A tryptophan on a helix of the target, LYR motif-containing protein 2 from Endopterygota, stood at the centre of the binding site. Around it lay a tyrosine, several acidic residues and a hydrophobic surface shared with neighbouring helices. The binder was a nanobody (VHH). Everything said here about structures and binding was derived from computational predictions, and none of it was measured.

The target had the sequence: MSGKLPRSAMSLKQFMVHQEVLKLYRNIMRTIRQVPDEMDRRYLRDWARNDFRSNRDIKDEFAIKSLIIHGENSLAELRRNLNRTKGS

The starting nanobody had the sequence: EVQLVESGGGVVQPGGSLRLSCAASGFIFSLSAMSWVRQAPGKGPEWVSRITPFFGITYYADSVKGRFTISRDNSKNTLYLQMNSLRPEDTALYYCARWDPSRNSFDSSSQGTLVTVSS

Modelled complex:
Amino acid sequence: MSGKLPRSAMSLKQFMVHQEVLKLYRNIMRTIRQVPDEMDRRYLRDWARNDFRSNRDIKDEFAIKSLIIHGENSLAELRRNLNRTKGS
Amino acid sequence: EVQLVESGGGVVQPGGSLRLSCAASGFIFSLSAMSWVRQAPGKGPEWVSRITPFFGITYYADSVKGRFTISRDNSKNTLYLQMNSLRPEDTALYYCARWDPSRNSFDSSSQGTLVTVSS
């Protein structure tokens, strides 16, 4: 028997929270592409990858939700800064 | 141009507390990895703490875990280091710095504020 399953160890709720994290990551990376300065883009992209990779093994639902809140705030701040730099 | 200006250093007794501040300008502060670094007399630089840009994850050197707390206030563009239970070996010049992961080095730092822990 290949070691494919502990299906009973992952709840539907844990799966759904994980999908929220992936969606947040994609939104952050998409938004970073809009940053005009190449060095700023590289800086932000490298840190986004590092932060998500470093925290991919966190299982505690409260900790994951806290990370999502911080990430959403960072995304909002990034969007706010992009709006200030956009010309007409 | 990146500018970092720190404050809050001074003389304190062992077991005491201090809060360092670092005012930042010239970059997107809320989305930068910020660090505290210290240098004791006659020694090389020692990394103390870091806060990451996206998740705000904090990291600490083993020598300060449980005693020091890094934080930031993005509305004031200010980084903080709360230092509790200070010891004589915490005596050092403390400065804040921005880490550049693409160059694997600090690309900006402040001048430093002296913290002296002595009776």

Residues were numbered sequentially along each chain, without an antibody numbering scheme. Each mutant was made from, and compared with, the working design, meaning the best design obtained up to that point.

The substitution Arg103 to Ser shortened a binder side chain that only grazed target Met39. With it in place, the binder was predicted to hold the target about as before. The serine made no lasting contact, which suggested a peripheral position, and the arginine was kept.

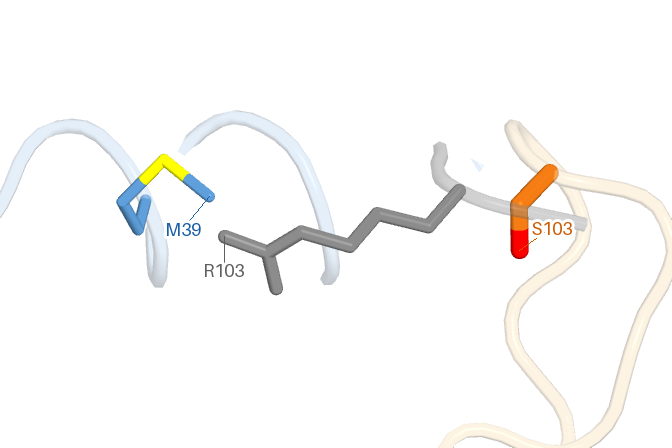
Arg103 to Ser is shown near target Met39, with the old side chain in gray, the new one in orange and target residues in blue. Here and below, any dashes link polar atoms that lie close in one sampled model; the discussion ignores those that don't recur across predictions.

Ala33 to Tyr enlarged a binder residue that lay against target Trp47 and hydrogen-bonded through its backbone to target Tyr43. The mutant behaved in the model as a compromised binder and was set aside. No reliable bound arrangement emerged, possibly because there was too little room for a ring so close to the target helix.

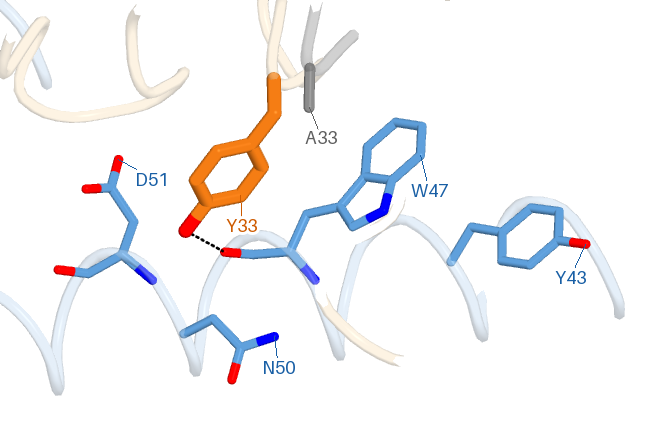
Ala33 to Tyr is shown with target Tyr43, Trp47, Asn50 and Asp51.

Asp100 to Ser removed a charge from a binder residue in marginal contact with target Tyr43. In predicted binding, the mutant was roughly on par with the working design, which stayed unchanged. Serine brushed the same tyrosine, so the carboxylate seemed to matter little in this setting.

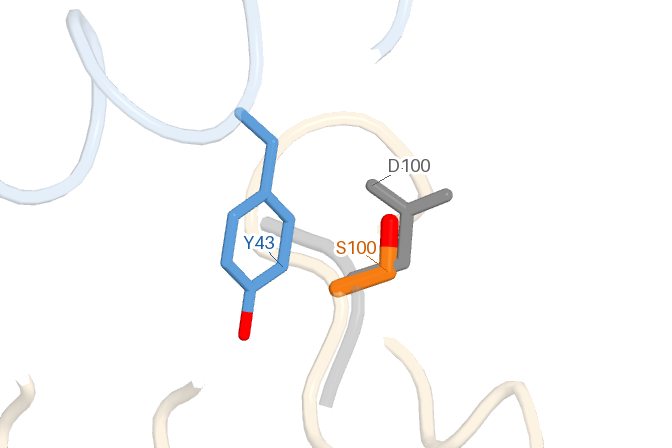
Asp100 to Ser is shown beside target Tyr43.

Phe54 to His altered a binder ring nestled among target Ile28, Leu44, Trp47, Ala48 and Asp51, at a position whose backbone hydrogen-bonded to target Asp51 and Ser74. The model suggested that this hindered recognition of the target, and phenylalanine stayed. The mutant could not be placed with confidence; a smaller, more polar ring probably suited this largely hydrophobic pocket poorly.

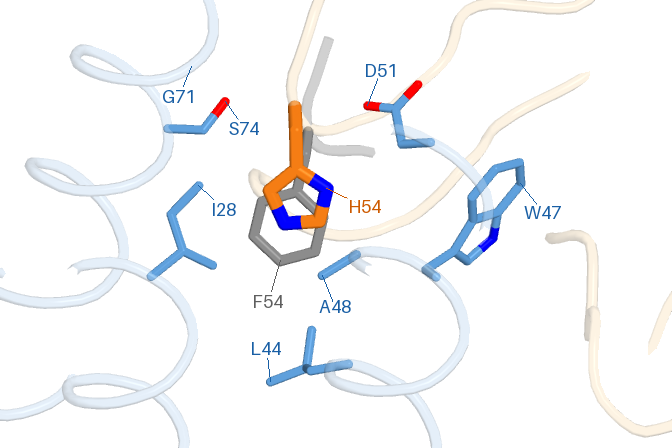
Phe54 to His is shown among target Ile28, Leu44, Trp47, Ala48, Asp51 and Ser74.

Tyr59 to His changed a binder residue that scarcely reached target Ser54. Under this substitution the computed affinity hardly moved, and it was not carried forward. Histidine found no consistent partner, as might be expected at the rim of an interface.

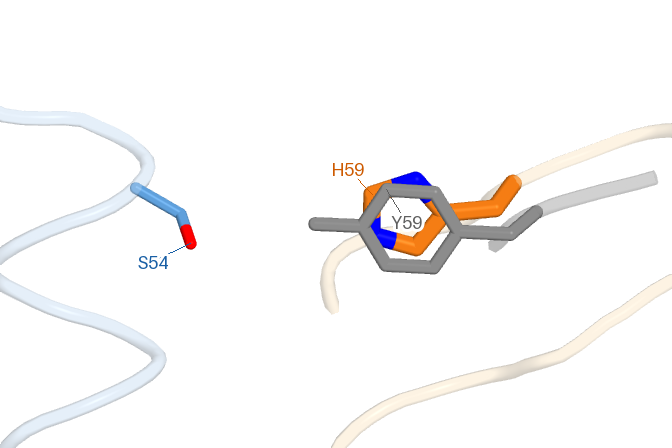
Tyr59 to His is shown near target Ser54.

Phe55 to Ser removed a binder ring that rested on target Asp51, Phe52, Leu67 and Gly71, from a residue whose backbone also hydrogen-bonded to that aspartate. Once serine was introduced, the binder was predicted to bind more loosely, so phenylalanine was retained. The complex was poorly defined, presumably because serine could not cover this hydrophobic patch.

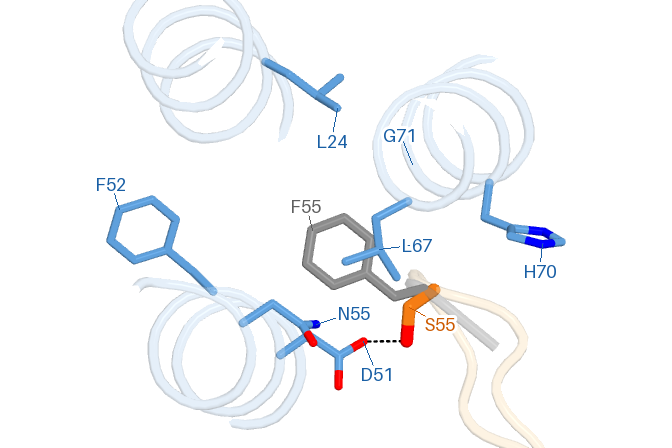
Phe55 to Ser is shown with target Asp51, Phe52, Leu67 and Gly71.

Arg50 to Phe replaced a binder side chain that leaned on target Trp47. The mutant behaved as a poorer binder in the prediction and was dropped. It yielded no dependable structure to explain the loss, although a rigid, neutral ring may have been unable to mimic the way a flexible, cationic arginine lies against an indole.

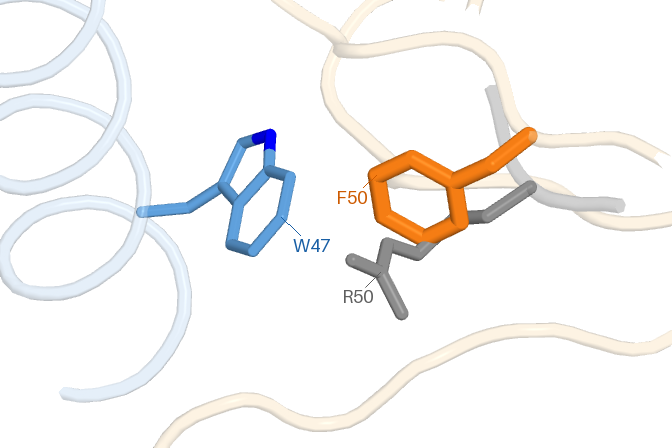
Arg50 to Phe is shown beside target Trp47.

Phe54 to Trp enlarged the binder ring in the pocket lined by target Ile28, Leu44, Trp47, Ala48 and Asp51. In predicted binding, this mutant was far superior to the working design and took its place. Tryptophan preserved those contacts and the backbone hydrogen bonds, added packing against target Ile32 and Ser74, and hydrogen-bonded to the backbone of target Leu44. The indole probably filled the pocket more completely while supplying an NH donor that phenylalanine lacked.

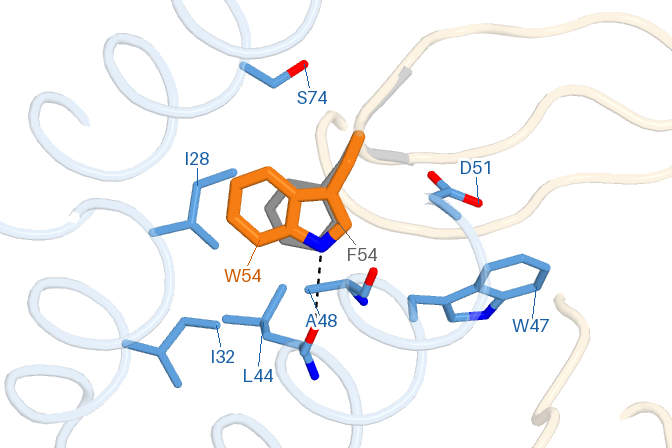
Phe54 to Trp is shown among target Ile28, Ile32, Leu44, Trp47, Ala48, Asp51 and Ser74.

Trp54 to Ser exchanged that binder indole, with its pocket contacts and its bond to target Leu44, for a small hydroxyl side chain. The model indicated severely hindered recognition, and tryptophan remained. No convincing complex was obtained, most likely because the pocket was left empty.

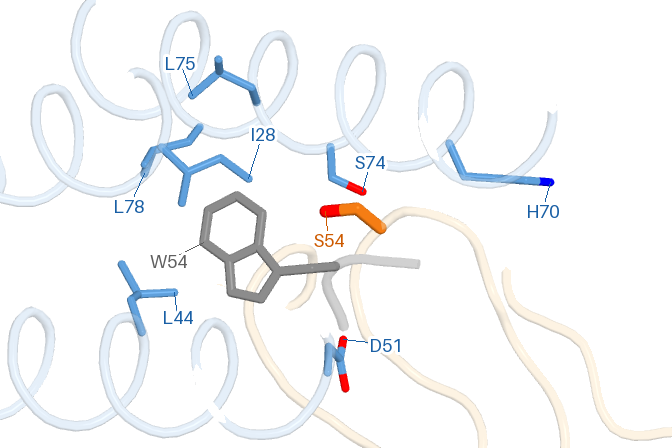
Trp54 to Ser is laid onto the earlier design's pose, with target Ile28, Leu44, Asp51 and Ser74.

Thr52 to Arg lengthened a binder residue that, in the working design, touched only target Trp47. The predicted affinity moved upward, and the substitution was carried forward with Trp54. Arginine still lay on target Trp47, but also formed a salt bridge with target Asp51 and a hydrogen bond to target Ser54. These polar gains apparently outweighed the loss of the backbone hydrogen bond from binder Phe55 to the same aspartate.

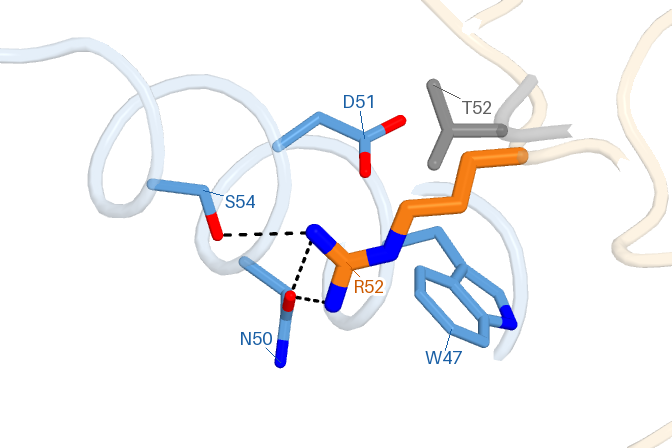
Thr52 to Arg is shown with target Trp47, Asn50, Asp51 and Ser54.

Ile28 to Leu shifted the branch point of a binder side chain in contact with target Asn81. With leucine present, the binder was expected to hold the target more loosely, and isoleucine was kept. Leucine touched target Leu44 as well as Asn81, while binder Arg52 gained packing against target Asp51 and binder Pro53 a backbone hydrogen bond to target Ser74. These added contacts did not explain the decline.

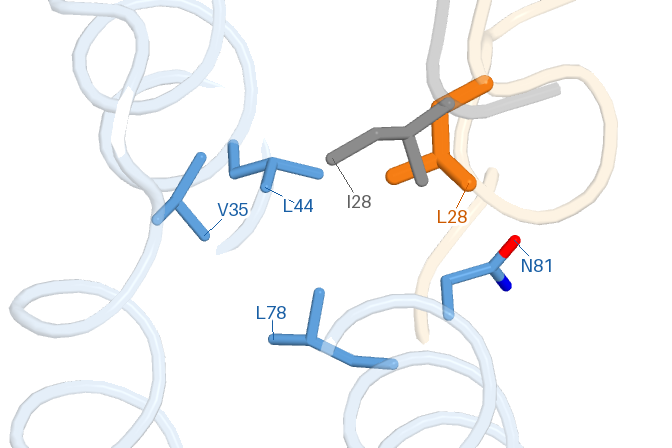
Binder Ile28 to Leu is shown with target Val35, Leu44, Leu78 and Asn81.

Ala33 to Gly deleted the binder methyl group that met target Trp47, next to the backbone hydrogen bond to target Tyr43. The mutant behaved in the model as a greatly improved binder and became the working design. Glycine kept that bond but no longer touched the tryptophan. Binder Pro53 gained a backbone hydrogen bond to target Ser74, and binder Pro101 moved its packing from target Tyr43 to Asp46, although binder Asp100 also came near the like charge of that aspartate. Losing the methyl, or gaining backbone freedom, may have let the loops settle more favourably against the helix.

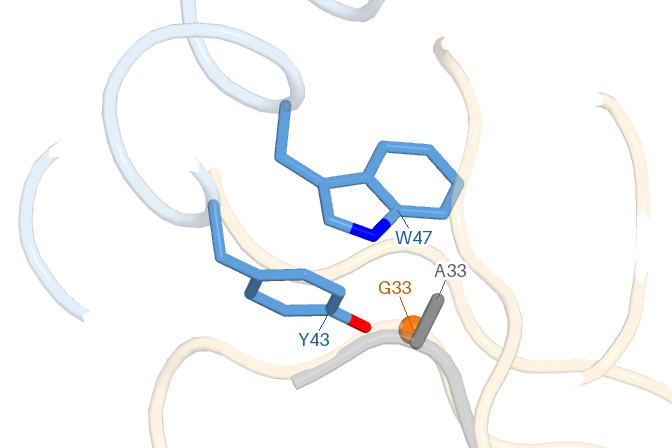
Ala33 to Gly is shown beside target Tyr43 and Trp47.

Trp54 to Glu put a carboxylate in place of the binder indole that contacted target Ile28, Ile32, Leu44 and their neighbours. In modelled binding, the mutant was far inferior to the working design and was discarded. Its placement was uncertain, but burying a negative charge among hydrophobic residues, and beside target Asp51, was probably costly.

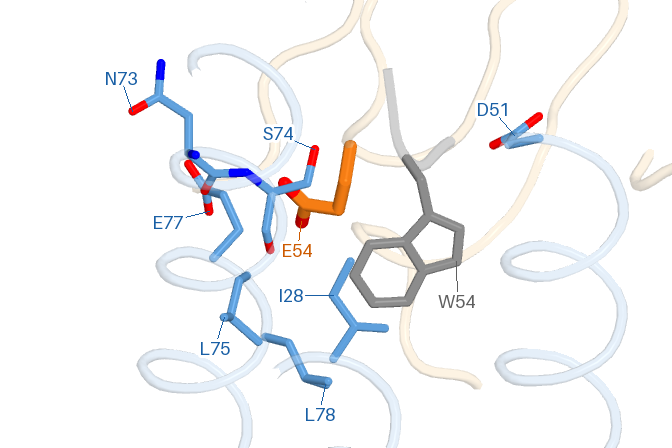
Trp54 to Glu is laid onto the earlier design's pose, with target Ile28, Asp51, Ser74 and Leu78.

Trp54 to Phe restored the original binder ring where the indole had spanned the pocket and bonded to target Leu44. The model suggested that this greatly hindered recognition, so the reversion was rejected. Phenylalanine lost that bond and the packing against target Ile32, Leu44 and Ser74. A new hydrogen bond between its backbone and that of target Gly71, and contact between binder Pro53 and target Asp51, apparently could not compensate.

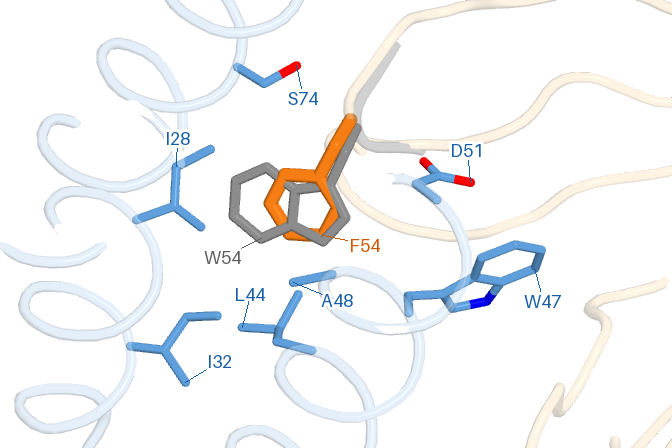
Trp54 to Phe is shown among target Ile28, Ile32, Leu44, Trp47, Ala48, Asp51 and Ser74.

Phe55 to Trp enlarged the adjacent binder ring, which covered target Asp51, Phe52, Leu67 and Gly71. The computed affinity moved sharply downward, and phenylalanine stayed. The new indole kept those partners and hydrogen-bonded to the backbone of target Asp51, against which binder Arg52 now packed too. However, binder Trp54 lost its bond to target Leu44, suggesting that the extra bulk disturbed the seating of its neighbour.

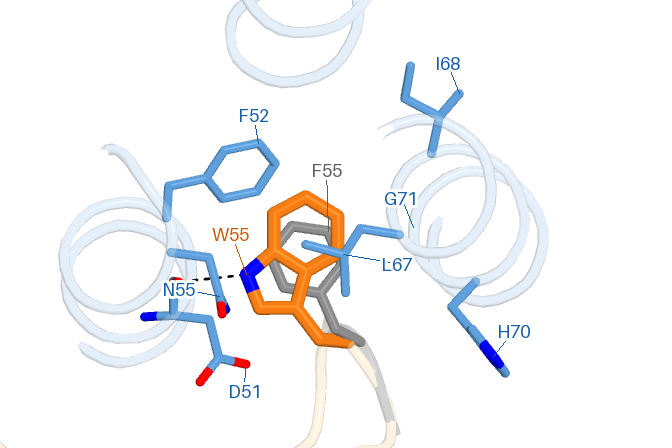
Phe55 to Trp is shown with target Asp51, Phe52, Leu67 and Gly71.

Gly33 to Ile added a branched side chain where the binder had made only a backbone hydrogen bond to target Tyr43. Once it was added, the binder was predicted to bind much more loosely, and glycine was retained. No trustworthy arrangement was found. Together with the results for tyrosine and alanine, this pointed to a lack of space at the position.

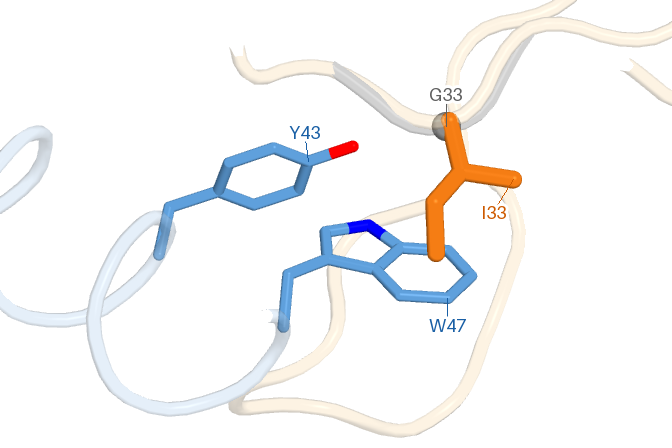
Gly33 to Ile is laid onto the earlier design's pose, beside target Tyr43 and Trp47.

Ser32 to Ile made a binder residue lying against target Tyr43 larger and hydrophobic. The mutant behaved in the prediction as a badly compromised binder and was not adopted. Isoleucine reached target Trp47 as well as Tyr43, and binder Pro53, Trp54 and Asn74 gained contacts with target Asp51, Leu75 and Glu77, respectively. Yet binder Gly33 and Pro53 lost their backbone hydrogen bonds to the target, and binder Trp54 lost touch with target Ile32. The added bulk probably shifted the loops out of their favoured register.

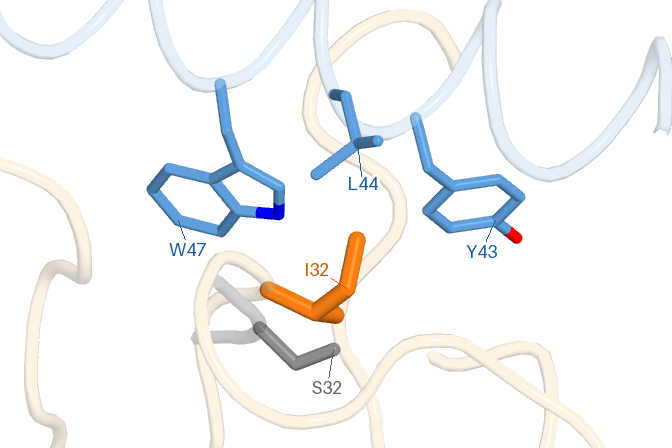
Binder Ser32 to Ile is shown with target Tyr43, Leu44 and Trp47.

The best design overall thus combined Phe54 to Trp, Thr52 to Arg and Ala33 to Gly. It was predicted to bind far better than the starting nanobody, and its interface was modelled with confidence.

Its sequence was: EVQLVESGGGVVQPGGSLRLSCAASGFIFSLSGMSWVRQAPGKGPEWVSRIRPWFGITYYADSVKGRFTISRDNSKNTLYLQMNSLRPEDTALYYCARWDPSRNSFDSSSQGTLVTVSS

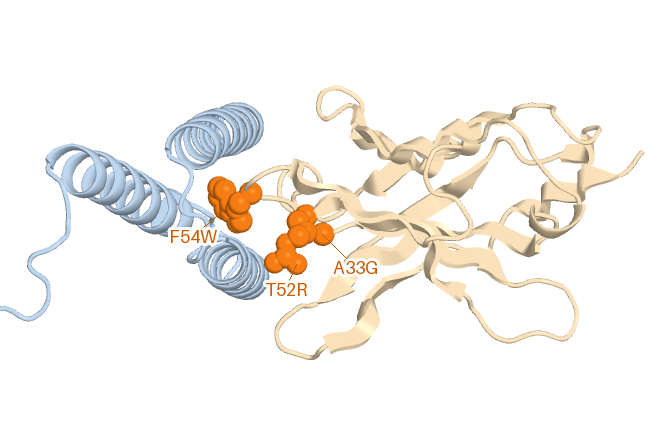
The whole final complex is shown with the target in pale blue, the binder in pale orange and the side chains that differ from the start as orange spheres.

Taken together, the predictions favoured a binder anchored by tryptophan at position 54, filling the pocket formed by target Ile28, Ile32, Leu44, Trp47 and Ala48 and donating a hydrogen bond to its backbone. Alongside it they favoured phenylalanine at binder position 55, over target Phe52 and Leu67, and arginine at binder position 52, lying across target Trp47 to pair with Asp51. Binder positions 32 and 33, facing target Tyr43, did best as serine and glycine. In the final model, binder residues 98 to 102 extended the interface over target Arg42, Tyr43, Asp46, Trp47 and Asn50, although most of that stretch was never varied.

The predictions disfavoured smaller, polar or charged replacements for binder Trp54, either serine or tryptophan at position 55, and added bulk at positions 32 and 33. They also preferred the binder's original Ile28 to leucine and its Arg50 to phenylalanine, whereas the substitutions tried at positions 59, 100 and 103 made little difference. Additional contacts alone were a poor guide to predicted affinity, which appeared to depend more on matching each side chain to the available space while leaving the anchoring tryptophan undisturbed.